Researcher: The target is the S4 domain-containing protein YaaA from Bacillota: MIVKIHTQYITLGQFLKLAGLISTGGQARKFIEDNKILVNGAAAQQRGKKIHPGDLVIVNKNEYTVTR
The starting nanobody, numbered sequentially rather than by an antibody scheme, is: EVQLVESGGGLVQPGGSLRLSCAASGSTSNIIFKAWYRQAPGKGRELVAGIGSRGNTYYADSVKGRFTISRDNAKNTLYLQMNSLRPEDTAVYYCAFIEWPPGSLESEDYWGQGTLVTVSS

Predicted starting complex, target first:
Amino acid sequence: MIVKIHTQYITLGQFLKLAGLISTGGQARKFIEDNKILVNGAAAQQRGKKIHPGDLVIVNKNEYTVTR
Amino acid sequence: EVQLVESGGGLVQPGGSLRLSCAASGSTSNIIFKAWYRQAPGKGRELVAGIGSRGNTYYADSVKGRFTISRDNAKNTLYLQMNSLRPEDTAVYYCAFIEWPPGSLESEDYWGQGTLVTVSS
Repeated sequence: MIVKIHTQYITLGQFLKLAGLISTGGQARKFIEDNKILVNGAAAQQRGKKIHPGDLVIVNKNEYTVTR
Repeated sequence: EVQLVESGGGLVQPGGSLRLSCAASGSTSNIIFKAWYRQAPGKGRELVAGIGSRGNTYYADSVKGRFTISRDNAKNTLYLQMNSLRPEDTAVYYCAFIEWPPGSLESEDYWGQGTLVTVSS
């Protein structure tokens, strides 16, 4: 799946909303607690984690490529 | 548990090519990310390229267009094709597999011993 962003980066919370995995930003902390999230192979546990174009985000078994 | 053995490193001139291999043994069913890292003398370990279980890839900006990560799931082997090599690519290259089993709160990383790549005239 492809997630297109128009900025130099977005946060993990913004990514989850943009990808349609949560409806509001307030849902981000619980989603992160309940799901397995890797950004470029590293476990991501903070909604403020920066995500850049070219990053590979893995949520459970689904893969997302972030582009500009 | 997973055991990883890298091969294919060596001495090469600038502009040359090398192909690294990482042979895996053990169960890989819960591996969700496979990657090559490198560590140059006096520097920290950095991610070079990665591939997810569905085949999507990541490349560091410094290697885009020159390096290609690939895999052969039947042989349980990960590859890194390195073209247009530069002296700054000189490093020990490590293969890593990231496991995140069902029901686990933490991922687990498996690492190979490393293979040295030297790019010099």
How does it sit?

Modeller: Every structure and outcome here is computed, not measured. The binder's Phe33, in CDR1, rests against target Asn40, Gly41, Leu56 and Ile58. CDR2 hydrogen-bonds to target Glu63, and its Tyr58 lies against target Asn40, Gly54 and Asp55. In CDR3, Trp100 covers target Lys36 and Leu38.

Researcher: What about mutating isoleucine 32 to valine, arginine 54 to serine, leucine 105 to asparagine and aspartate 109 to glycine?

Modeller: That mutant is predicted to bind more tightly and becomes the parent. Residue 32 shifts from target Leu38 to Lys61. Ser54 gives up arginine's hydrogen bond to the target's Lys61 backbone but still holds Glu63. Neither CDR3 mutation makes steady contact, though binder Pro102 now meets target Lys36 and Leu38. No single mutation can take the credit.

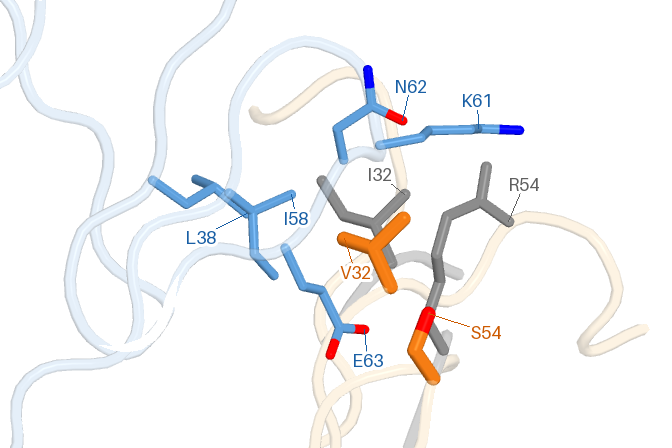
Arginine 54 to serine and isoleucine 32 to valine near target Leu38, Lys61 and Glu63, with old side chains gray, new ones orange and target residues blue. Throughout, dashed lines are the polar contacts of just the one model drawn; some don't hold up in repeat predictions, and the text doesn't count them.

Researcher: Glycine 52 to tyrosine, with serine 104 to leucine?

Modeller: Predicted binding is much weaker, with no reliable placement. The parent's Gly52, in CDR2, grazes target Leu56 and Glu63, so a ring may not fit there, though Leu104 could also contribute.

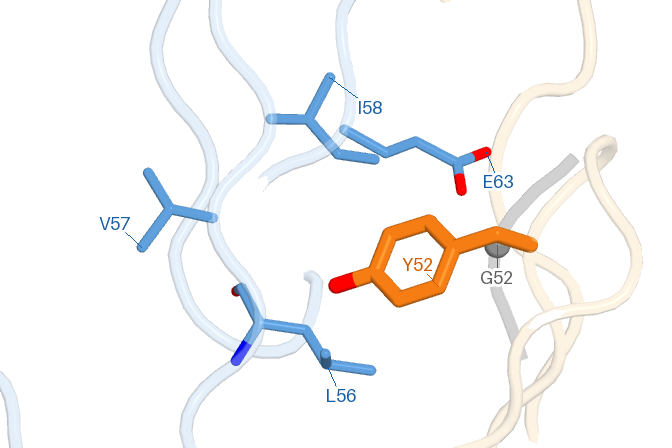
Glycine 52 to tyrosine, beside target Leu56, Ile58 and Glu63.

Researcher: Asparagine 30 to serine and glutamate 108 to tyrosine?

Modeller: This is a better predicted binder, and both mutations carry forward. Neither position touches the target steadily, before or after. Binder Ser104 gains a backbone hydrogen bond to target Lys36 while other CDR3 contacts lapse, so the contacts leave the gain unexplained.

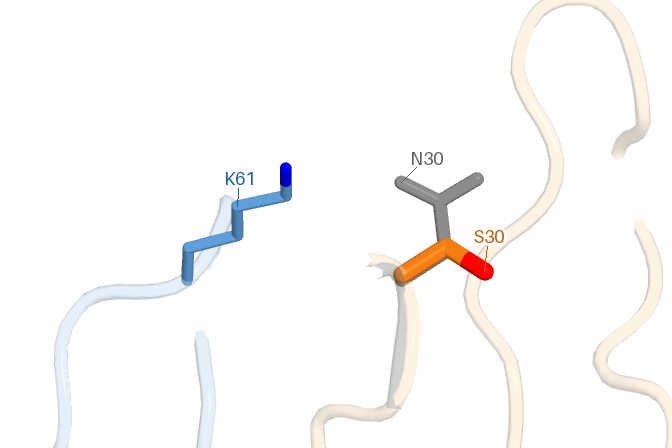
Asparagine 30 to serine, with target Lys61.

Researcher: Phenylalanine 33 to histidine, serine 53 to arginine, serine 54 to isoleucine and asparagine 56 to isoleucine?

Modeller: It is expected to be a far weaker binder, and its position is uncertain. Histidine brings polarity to target Leu56 and Ile58, and Ile56 in the binder has no side-chain donor for target Glu63. Either could matter.

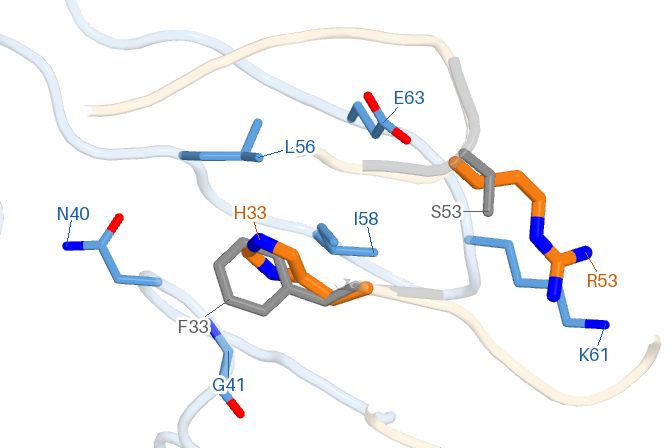
Phenylalanine 33 to histidine and serine 53 to arginine, laid onto the parent's pose near target Leu56, Ile58 and Glu63.

Researcher: Phenylalanine 33 to isoleucine, with glycine 52 to asparagine?

Modeller: Again predicted binding is far weaker, without a dependable pose. Isoleucine is hydrophobic but lacks the flat ring that spans target Asn40 to Ile58, and asparagine may crowd target Leu56.

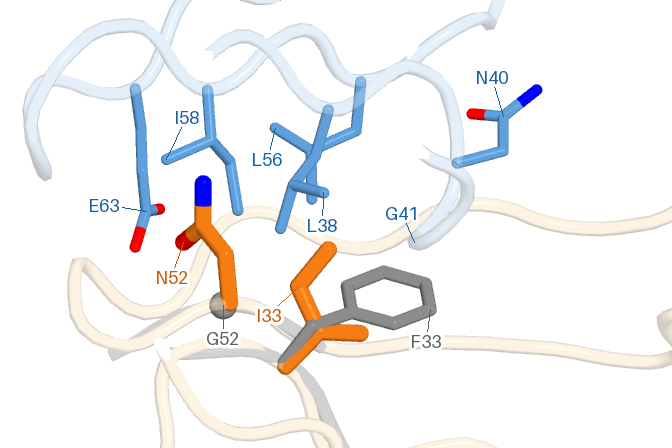
Phenylalanine 33 to isoleucine and glycine 52 to asparagine, laid onto the parent's pose by target Asn40, Leu56 and Ile58.

Researcher: Glycine 52 to asparagine, asparagine 56 to lysine, tryptophan 100 to glutamate and glycine 103 to aspartate?

Modeller: The mutant is a much poorer predicted binder and docks differently. Lys56 loses asparagine's bonds to target Glu63. Glu100 abandons tryptophan's patch at target Lys36, Ile37 and Leu38, forming a salt bridge with target Lys49 but also nearing the like-charged Asp55. The new bridge apparently cannot compensate.

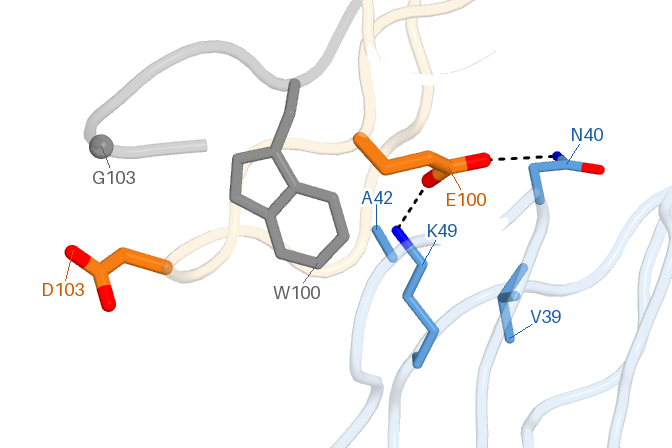
Tryptophan 100 to glutamate and glycine 103 to aspartate, with the old binder laid onto the new pose near target Asn40, Ala42 and Lys49.

Researcher: Tyrosine 58 to phenylalanine alone?

Modeller: Predicted binding is about the same, so the parent stays. The ring still meets target Asn40, though no longer Gly54 and Asp55, suggesting that the hydroxyl adds little.

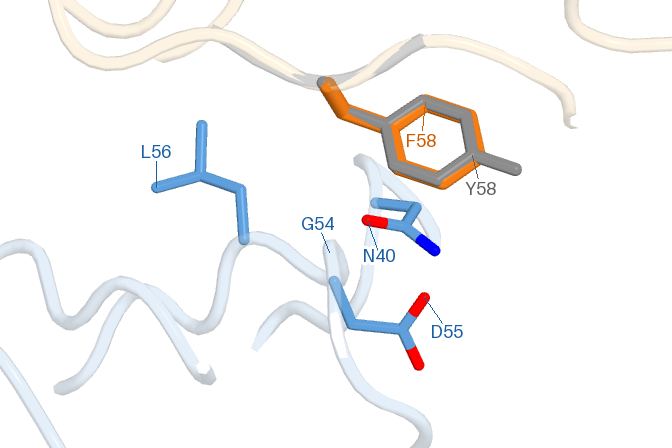
Tyrosine 58 to phenylalanine, beside target Asn40, Gly54 and Asp55.

Researcher: And tyrosine 58 to serine?

Modeller: That one is predicted to bind more weakly. Serine hydrogen-bonds to target Asn40 and the Gly54 backbone, but these bonds seem worth less than the surface an aromatic ring covers.

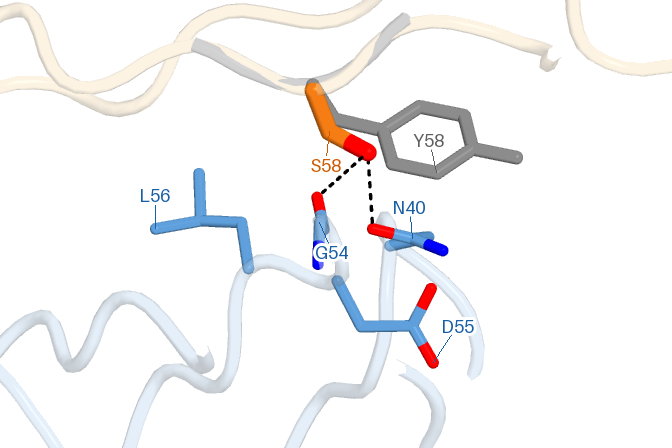
Tyrosine 58 to serine, beside target Asn40, Gly54 and Asp55.

Researcher: Serine 53 to glycine and tryptophan 100 to methionine?

Modeller: Predicted binding is essentially unchanged, and neither is kept. Residue 53 bonds to target Glu63 through its backbone, which glycine preserves. Methionine loses target Ile37 but still covers Lys36 and Leu38, so another large nonpolar side chain may suffice.

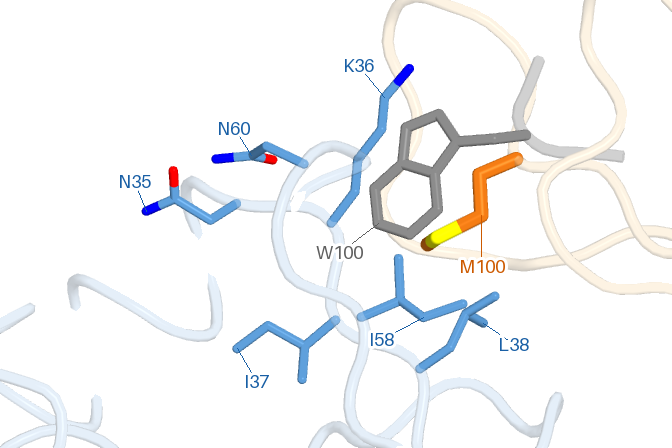
Tryptophan 100 to methionine, near target Lys36, Ile37 and Leu38.

Researcher: Tyrosine 58 to asparagine, isoleucine 98 to histidine, tryptophan 100 to methionine and asparagine 105 to aspartate?

Modeller: This is a far poorer predicted binder. Asn58 trades the ring's packing for a bond to the target's Gly54 backbone, His98 loses a light touch on target Leu38, and Asp105 drops the parent's backbone bond to target Gln45. Since Met100 is tolerated in the previous mutant, the others are likelier causes.

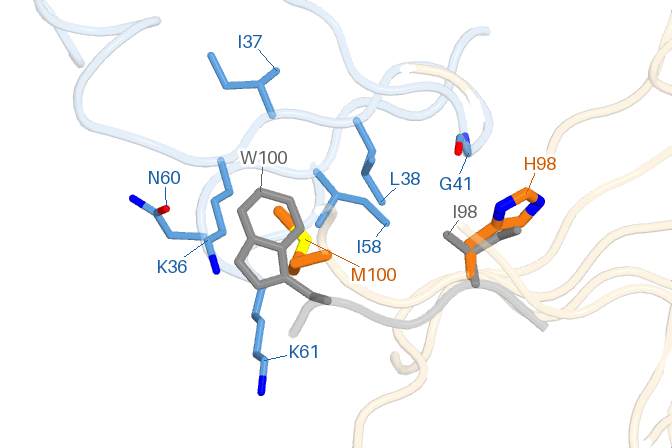
Tryptophan 100 to methionine and isoleucine 98 to histidine, near target Lys36, Leu38 and Gly41.

Researcher: Glycine 52 to leucine, tyrosine 58 to serine, glycine 103 to phenylalanine and serine 107 to threonine?

Modeller: It is predicted to bind much more weakly, and no convincing complex emerges. Ser58 is already costly alone, and bulky replacements for the glycines may collide with target Leu56 and Lys36.

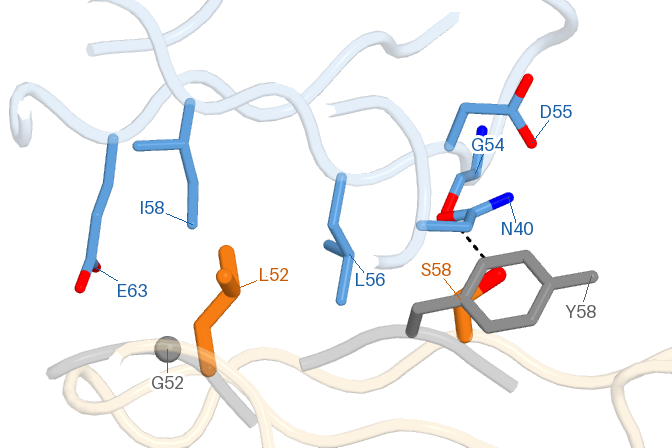
Tyrosine 58 to serine and glycine 52 to leucine, by target Asn40, Leu56 and Glu63.

Researcher: Glycine 52 to serine, with isoleucine 98 to valine?

Modeller: Predicted binding is far weaker. Ser52 hydrogen-bonds to target Glu63, but the binder's Ser53 loses its backbone bond there. Val98 keeps isoleucine's light contacts. I infer that even a small side chain at 52 disturbs CDR2, although that mutation is not isolated.

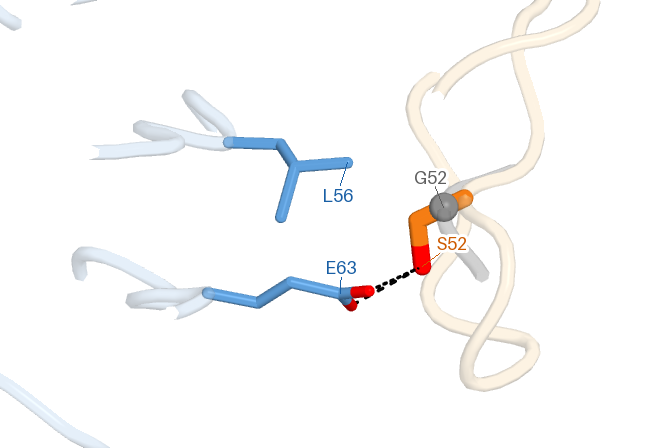
Glycine 52 to serine, with target Leu56 and Glu63.

Researcher: Asparagine 56 to tyrosine?

Modeller: Expect a much weaker binder. Tyrosine lies against target Leu56 and Glu63 and bonds to the target's Met1 backbone, but asparagine's hydrogen bonds to Glu63 disappear. That carboxylate seems to need a compact polar partner.

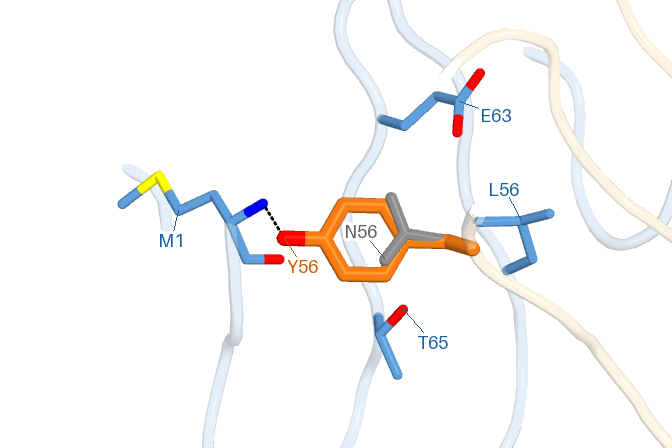
Asparagine 56 to tyrosine, among target Met1, Leu56 and Glu63.

Researcher: Serine 107 to proline?

Modeller: The mutant is predicted to bind more tightly and becomes the parent. Serine only brushes target Leu38, Gly41 and Ala43, whereas proline settles against Leu38 and Ala43. Its nonpolar ring suits them and may stiffen CDR3, apparently outweighing the lost bond from binder Ser104 to target Lys36.

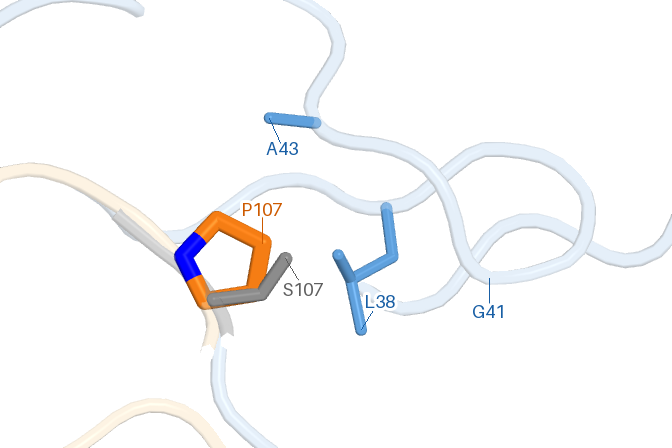
Serine 107 to proline, beside target Leu38, Gly41 and Ala43.

Researcher: Phenylalanine 33 to leucine and serine 54 to tyrosine?

Modeller: This is a poorer predicted binder. Tyr54 retains serine's contacts with target Glu63, while Leu33 keeps target Ile58 but loses Asn40, Gly41 and Leu56. The missing phenylalanine ring is the likelier cause.

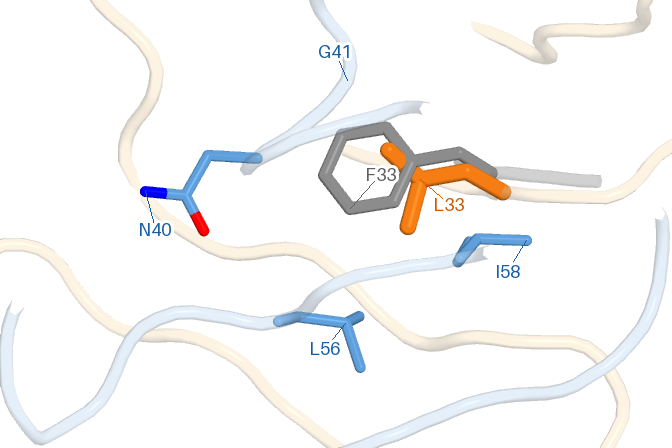
Phenylalanine 33 to leucine, near target Asn40, Gly41, Leu56 and Ile58.

Researcher: Phenylalanine 33 to lysine?

Modeller: Predicted binding is far weaker, with no trustworthy pose. This mutation alone is enough, probably because it removes the ring and puts a charge against the target's hydrophobic Leu56 and Ile58.

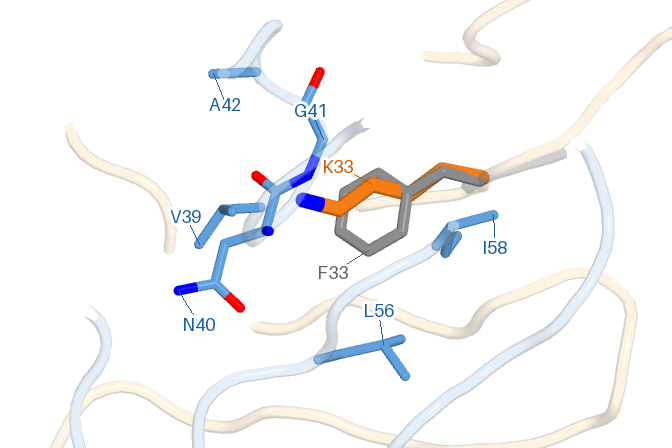
Phenylalanine 33 to lysine, laid onto the parent's pose by target Asn40, Leu56 and Ile58.

Researcher: Which design is best overall?

Modeller: The Pro107 parent, which also carries Ser30, Val32, Ser54, Asn105, Tyr108 and Gly109. It has a confidently modelled interface and is predicted to bind far more tightly than the start: EVQLVESGGGLVQPGGSLRLSCAASGSTSSIVFKAWYRQAPGKGRELVAGIGSSGNTYYADSVKGRFTISRDNAKNTLYLQMNSLRPEDTAVYYCAFIEWPPGSNEPYGYWGQGTLVTVSS

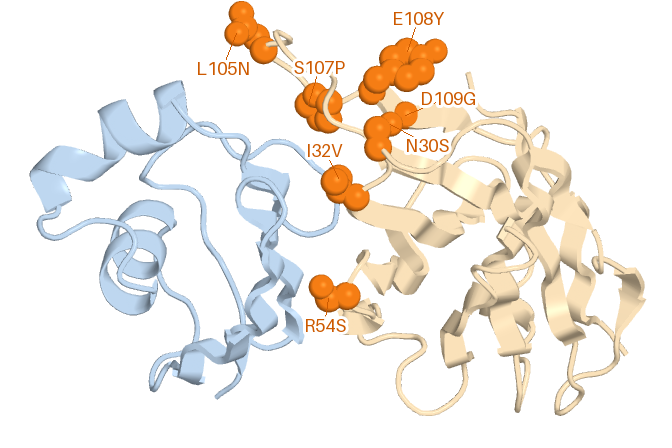
The final complex, with the target pale blue, the binder pale orange and side chains that differ from the start as orange spheres.

Researcher: So what does this target want?

Modeller: The predictions favor phenylalanine at binder position 33, over target Leu56 and Ile58, and an aromatic ring at 58, against target Asn40. Target Glu63 is best served by Asn56 and the backbone of binder residues 53 and 54. Around target Leu38, they favor a large nonpolar residue at 100 and proline at 107. Avoid charge at 33, and trading the ring at 58 or the asparagine at 56 for new contacts. Glycine looks safest at 52, since every mutant replacing it fares much worse, though always alongside other mutations.